User: The target is a HEPN domain-containing protein from the Terrabacteria group.

Target sequence: MNDRALYWLEVAEYDLETARAMLGTGRYLYVGFMCHQVIEKALKAAVANAGGDPPKSHRLRMLAELAGLYDRMDDQQHHFLDLLEPLNVEARYPGEKSRISSELGADRCQSIVRRTQEMQEWIKRTL

Starting binder: DIEEILAGMTDDELDEAIQAILERRREWDDKADNDDFFRKHRGEIEEFQKRWRKLLKAIQRLIQQ

Predicted complex (target, then binder):
């Protein structure tokens, strides 16, 4: 595995740790954002490992397609990518922040963190 | 001392600091997406990574108190 792929995997691990800390302190908007970042970084690692340059895209399906992983995912994994996609919203967009905050409670965030770890581990096994 | 500064912050100020850290980090992540930049500036990228991790961990400790 090349150095750029290793770098992105390391960042993804840190982001998962951060997501868990945000969950533990009840900062659920940041849980959603960090979980999106975990999968984005893991997919960027897969793109880099295949010898490509990851685009500056934050779109998870596009990264999964570029990594050659999207067609290998099942329907539940595709649905989870769709679930994570809108969570890539920074707090400076009040309308989206309010909408996302109303959708993210403790139980939902616990489920999202668990599913994020599962998908991250699945991606890592392809490398 | 960054920990003294953080200890004097309200919860709202700490949330703003978290948001600012994550925004700054996104800027560096975009730079690291370019292979040429990564190869030439890997040390700077990794030093930034260490710094924001330390800062975020300091914030987490204050929140858990």

All structures here are computed, as is every verdict on whether binding rises, falls or holds.

In the binder's second helix, L22 rests against target Y30, F33 and M34, and A32 against Y7 and W8. Tell me whether L22F with A32F affects binding.

Expert: It seems to: predicted binding weakens sharply, and the model cannot place the binder reliably. One or both rings may be too bulky, so the starting design stays.

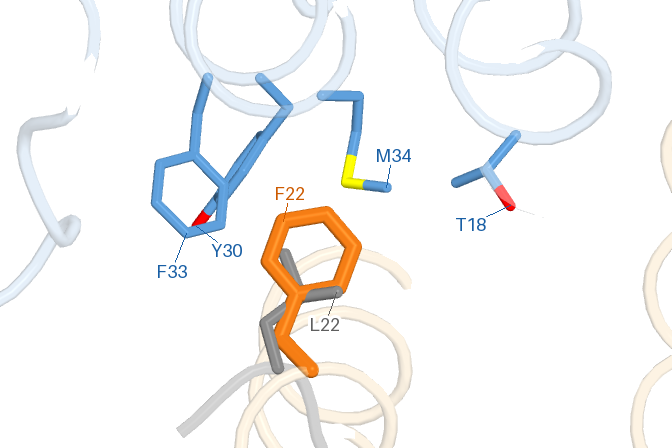
L22F beside target T18, Y30, F33 and M34, with the old side chain gray, the new one orange and target residues blue. Each close-up shows one of several predicted models, with close polar atoms joined by dashes; the text counts only contacts that most of the models share.

User: Binder D33, next to A32, makes a backbone hydrogen bond to target R4, pairs with K44 and touches W8 and K56. Up, down or flat for A32S with D33G?

Expert: Down, by prediction. Serine touches only target W8, and glycine keeps only the R4 bond. Lost packing, the missing salt bridge or glycine loosening the helix could each contribute.

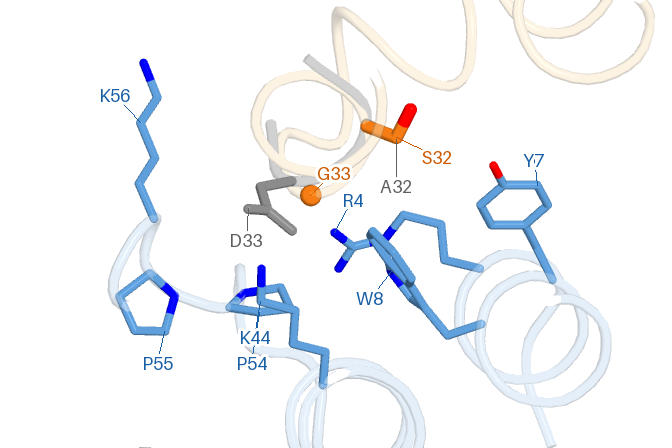
A32S and D33G near target R4, Y7, W8 and K44.

User: In the binder's third helix, R53 lies against target Y14 and hydrogen-bonds to it. Does R53L improve on the best design so far?

Expert: No, predicted binding declines. Leucine still touches Y14 but cannot hydrogen-bond, and binder E23 loses its salt bridge to target R92. A long polar side chain may suit this spot better.

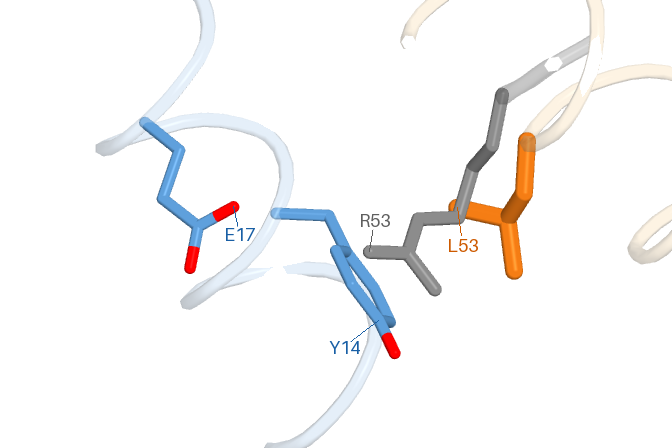
R53L with target Y14 and E17.

User: In that helix, binder I45 contacts target Y7, while W52 grazes target D15 and T18. Tell me whether I45L with W52I affects binding.

Expert: It seems to: predicted binding improves greatly, making this the best design so far. L45 keeps Y7, and I52 has no lasting target contact. Binder E46, Q49 and K57 now reach target Y7, V11 and E17, respectively, although R53 loses its hydrogen bond. Removing the bulky tryptophan may let the helix settle, but neither mutation is tested alone.

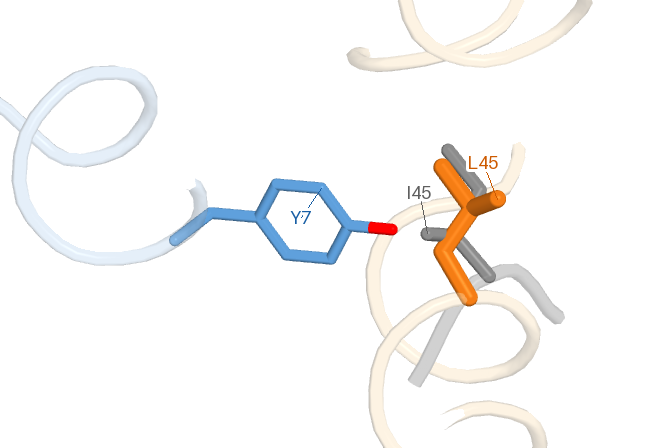
I45L with target Y7.

User: In the second helix, binder D11 brushes target R27, and Q19 leans on R92. Up, down or flat for D11R with Q19D?

Expert: Up in the predictions, so both mutations carry forward. D19 touches and hydrogen-bonds to target Y30 and forms a salt bridge with K97. That may outweigh placing the positive R11 near target R27, though their separate effects are unknown.

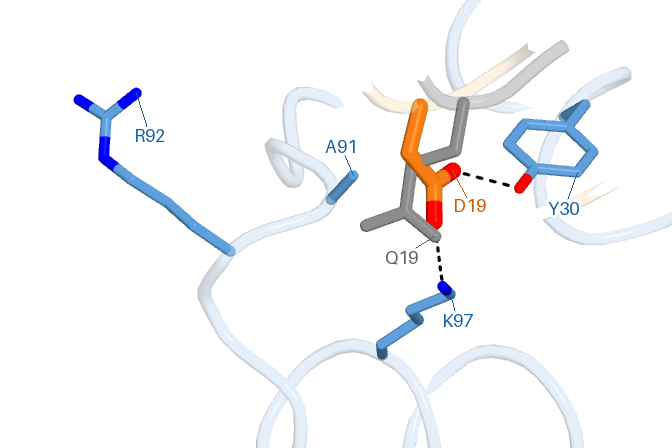
Q19D among target Y30, R92 and K97.

User: Binder R25 pairs with target D15 and sits near the similarly charged K41. Binder D29 pairs with that lysine and touches W8. Does R25K with D29Q beat the best design so far?

Expert: No, computed binding declines. K25 keeps the salt bridge to target D15, while Q29 touches W8 and K41 without a charge to offer. Leaving K41 unpaired is a plausible cost.

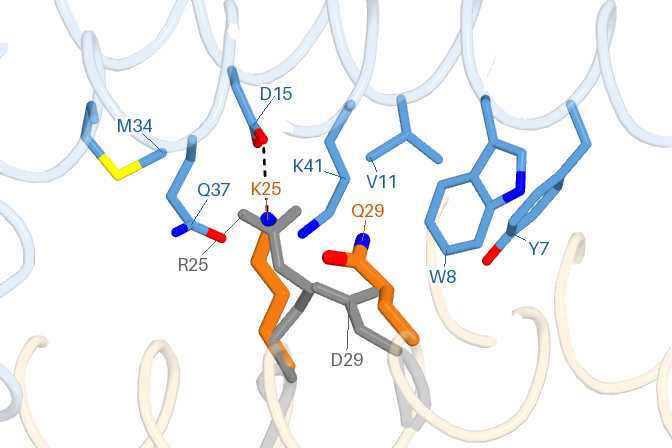
R25K and D29Q near target W8, D15 and K41.

User: Binder L56, in the third helix, only skims target T18. Tell me whether L56K affects binding.

Expert: It seems to: predicted binding weakens greatly. Lysine gains a salt bridge to target D15 and a hydrogen bond to T18, but binder A32 and I63 lose target Y7 and T25. Perhaps accommodating a charge here disturbs the wider fit.

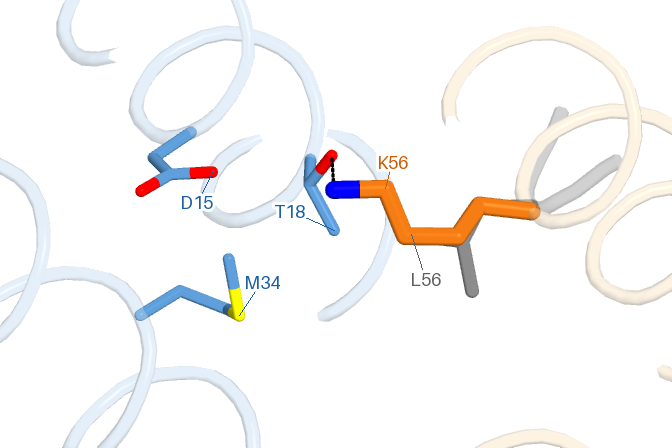
L56K with target D15, T18 and M34.

User: In the second helix, binder I18 nestles against target M22 and Y30, while D33 holds R4, K44 and K56. Up, down or flat for I18N with D33M?

Expert: Far down, as modelled. Neither new residue keeps a stable contact, the binder shifts, and hydrogen bonds to target Y30 and N88 disappear. Losing two widely spaced anchors together may be responsible.

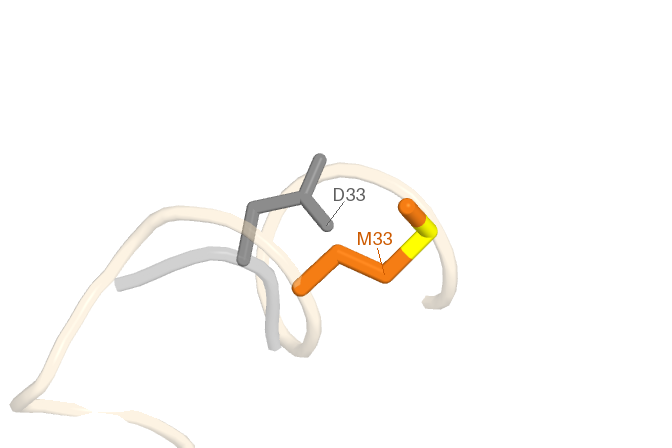
D33M, with the previous binder overlaid on the new pose and no target residue near enough to draw.

User: Binder D15 pairs with target R27 and makes a backbone hydrogen bond to Y30, while D29 meets W8 and K41. Does D15Q with D29F improve on the best design so far?

Expert: No, predicted binding declines steeply. Q15 still hydrogen-bonds to target Y30, and F29 spreads across Y7, W8, V11 and K41. Both salt bridges are gone, however, and extra packing apparently cannot replace them.

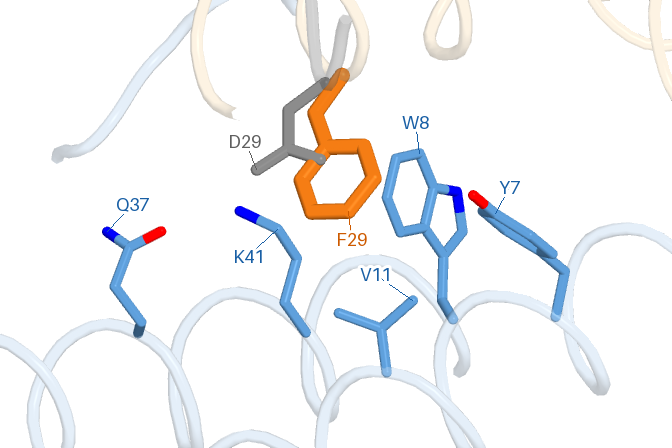
D29F with target Y7, W8, V11 and K41.

User: Binder E23 pairs with target R92. In the third helix, Q49 hydrogen-bonds to target Y7 and lies along Y7, V11 and Y14. Tell me whether E23D with Q49M affects binding.

Expert: It seems to: predicted binding weakens. The shorter D23 no longer holds the target, and M49 retains the packing without the hydrogen bond. Either lost polar contact could matter.

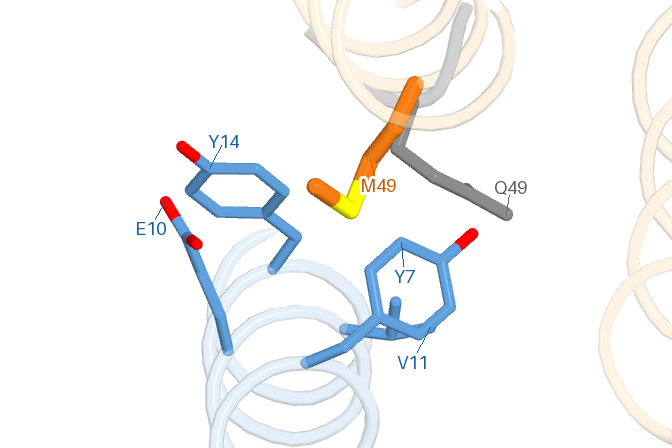
Q49M with target Y7, V11 and Y14.

User: Binder R25 pairs with target D15, and binder D33 with K44. Up, down or flat for R25K with D33L?

Expert: Down, according to the model. K25 preserves its pairing. L33 keeps the backbone bond to target R4 and touches W8, K44, P54 and K56, but gives up the salt bridge. An acid probably suits these lysines better, though R25K may share the blame.

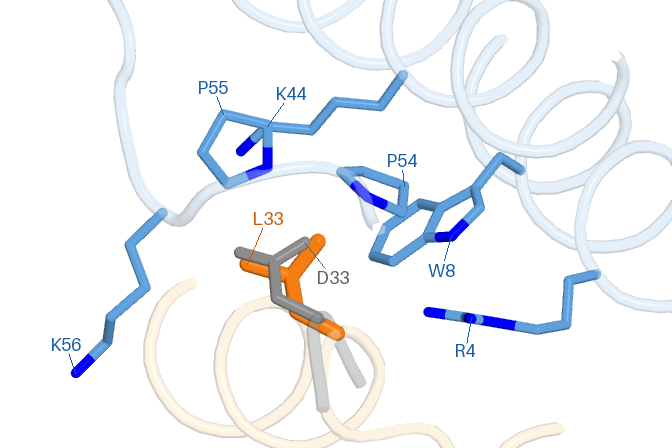
D33L among target R4, W8, K44, P54 and K56.

User: Binder D19 engages target Y30 and K97. Along the same helix, R26 hydrogen-bonds to target H58 and N88 and pairs with E90. Does D19P with R26K beat the best design so far?

Expert: No, predicted binding is on a par, and neither mutation is kept. P19 merely brushes target Y30 and A91, while K26 retains H58 and E90. The contacts don't explain why the losses cost so little.

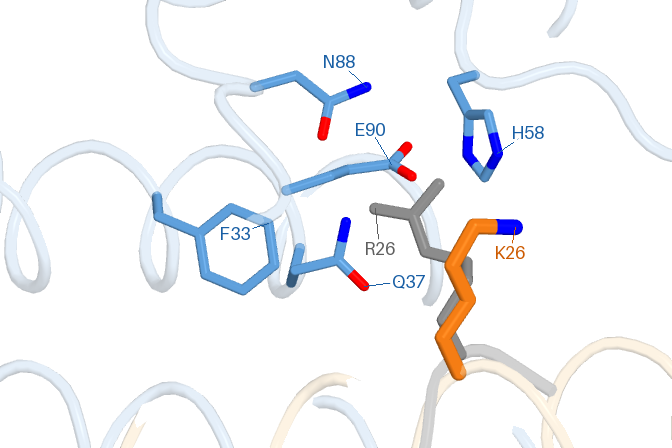
R26K with target H58, N88 and E90.

User: Binder I18 rests on target M22 and Y30, and binder L56 grazes target T18. Tell me whether I18K with L56S affects binding.

Expert: It seems to: computed binding weakens greatly, although both residues keep much the same contacts. Those offer little explanation, but the new lysine's charge may sit badly near target R27.

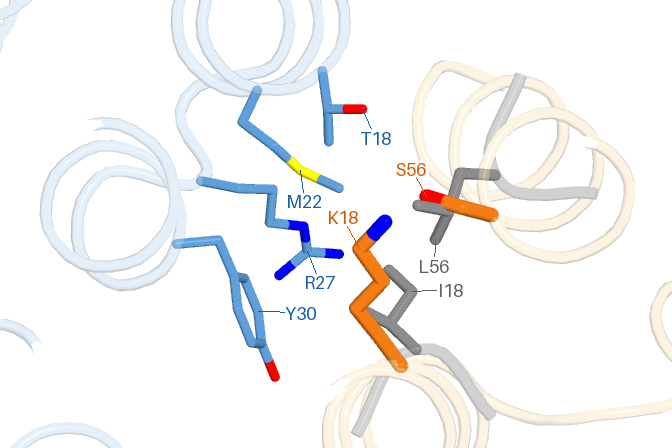
I18K and L56S near target T18, M22, R27 and Y30.

User: Take binder I18 alone, still against target M22 and Y30. Up, down or flat for I18T?

Expert: Up, by prediction, giving a new best design so far. Threonine gives up target M22, keeps Y30, and touches and hydrogen-bonds to R27. Binder Q60 also gains a bond to R27. A compact, branched side chain with a hydroxyl seems to suit this spot between a ring and a charge.

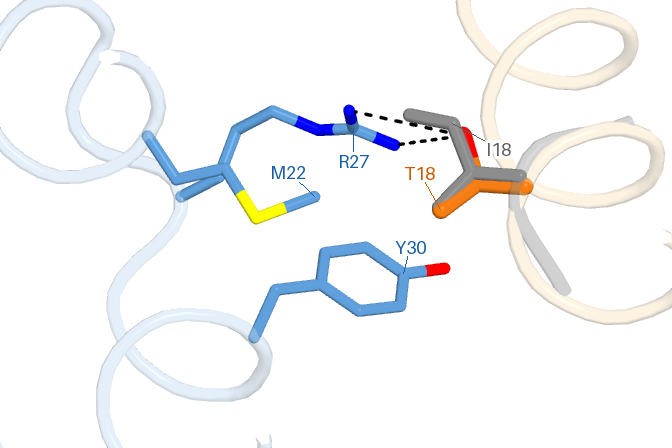
I18T with target M22, R27 and Y30.

User: Late in the third helix, binder Q60 touches target A21 and M22 and hydrogen-bonds to T25, R27 and the A21 backbone. Does Q60W improve on the best design so far?

Expert: No, predicted binding declines. Tryptophan lies against target A21 and T25 but makes none of those hydrogen bonds. Glutamine's amide, which both donates and accepts them, probably fits better.

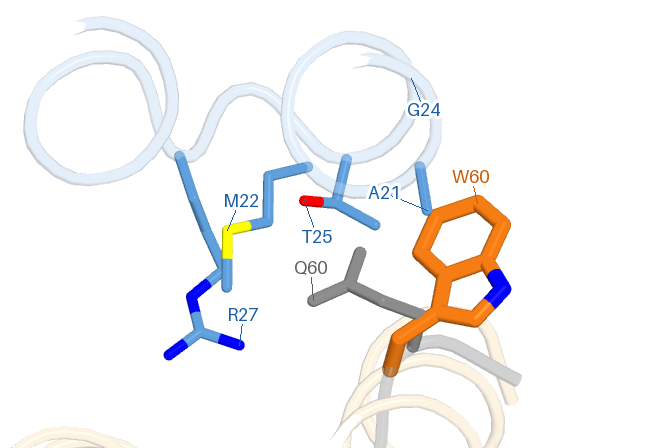
Q60W with target A21, M22, T25 and R27.

User: Binder D33 holds target R4 and K44, and binder L56 now rests on target T18. Tell me whether D33A with L56K affects binding.

Expert: It seems to: predicted binding weakens sharply. Alanine only skims its surroundings, losing both polar links, while K56 again bonds to target D15 and T18. L56K is heavily penalized alone, so alanine's share is unclear.

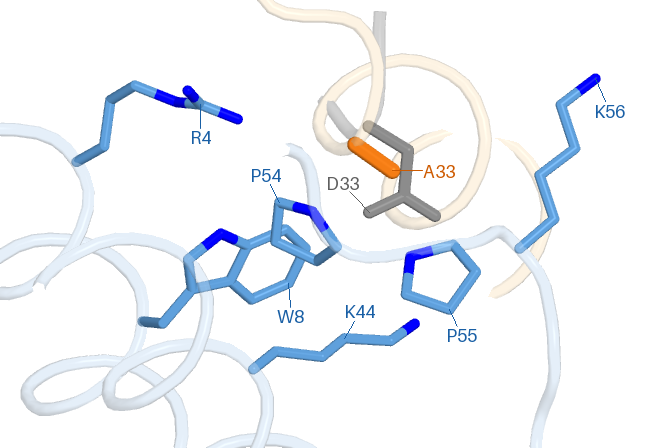
D33A with target R4, W8, K44 and K56.

User: Early in the third helix, binder R42 forms a salt bridge with target D3. Up, down or flat for R42Y?

Expert: Flat, as computed, so arginine stays. Tyrosine trades target D3 for packing against Y7, which binder E46 stops touching. The exchange may roughly balance.

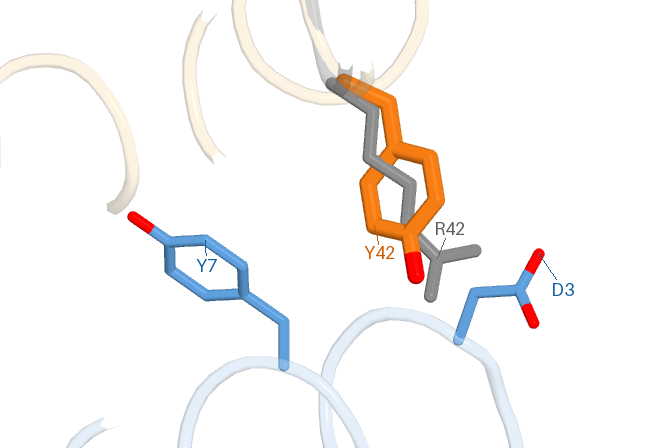
R42Y with target D3 and Y7.

User: Binder D15 and T18 both engage target R27 and Y30. Does D15N with T18I beat the best design so far?

Expert: No, predicted binding declines. N15 hydrogen-bonds to target R27 but loses the salt bridge and the Y30 bond. I18 returns to target M22 and Y30, and binder Q60 releases R27. This fits a preference for several polar partners around that arginine.

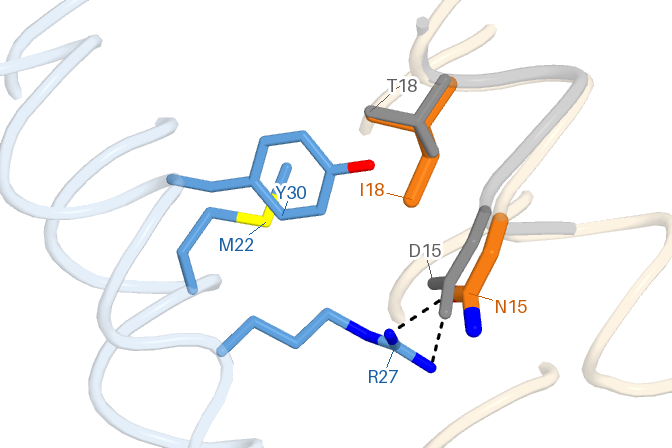
D15N and T18I with target M22, R27 and Y30.

User: Binder D29 touches target W8 and pairs with K41, while Q60 bonds to A21, T25 and R27. Up, down or flat for D29L with Q60A?

Expert: Far down in the predictions. L29 covers target Y7, W8, V11 and K41 without a salt bridge, and A60 only touches A21. The lost polar bonds probably outweigh the added packing.

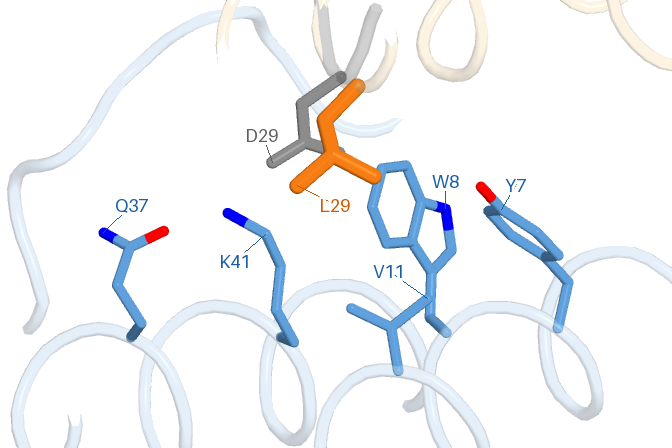
D29L with target Y7, W8, V11 and K41.

User: Which design is best overall, and what does this target want?

Expert: The best carries D11R, I18T, Q19D, I45L and W52I. It is predicted to bind far better than the start, with a confidently modelled interface.

Final binder: DIEEILAGMTRDELDEATDAILERRREWDDKADNDDFFRKHRGELEEFQKRIRKLLKAIQRLIQQ

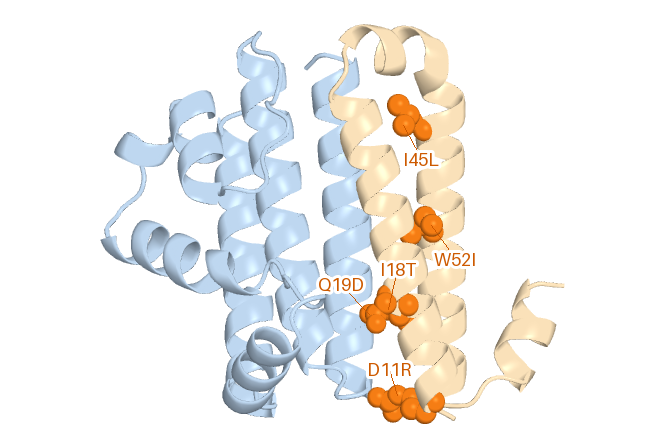
The final complex, with the target pale blue, the binder pale orange and side chains that differ from the start as orange spheres.

The predictions favor acids at binder positions 15, 29 and 33, facing target R27, K41 and K44, although each is only replaced alongside another mutation. They favor binder T18 and Q60 for hydrogen bonds to target R27, and R53 beside target Y14 and E17.

Packing comes from binder L22 against target Y30, F33 and M34, and from A32, F38, L45 and Q49 around target Y7. The favored design pairs L45 with the smaller I52 and keeps leucine at 56. Binder position 42 accepts arginine or tyrosine, and 19 and 26 tolerate the one joint change tried.

The predictions argue against phenylalanines at 22 and 32 together, lysine at 56, and trading salt bridges or hydrogen bonds at 29, 33 or 60 for hydrophobic bulk, even when it touches more of the target.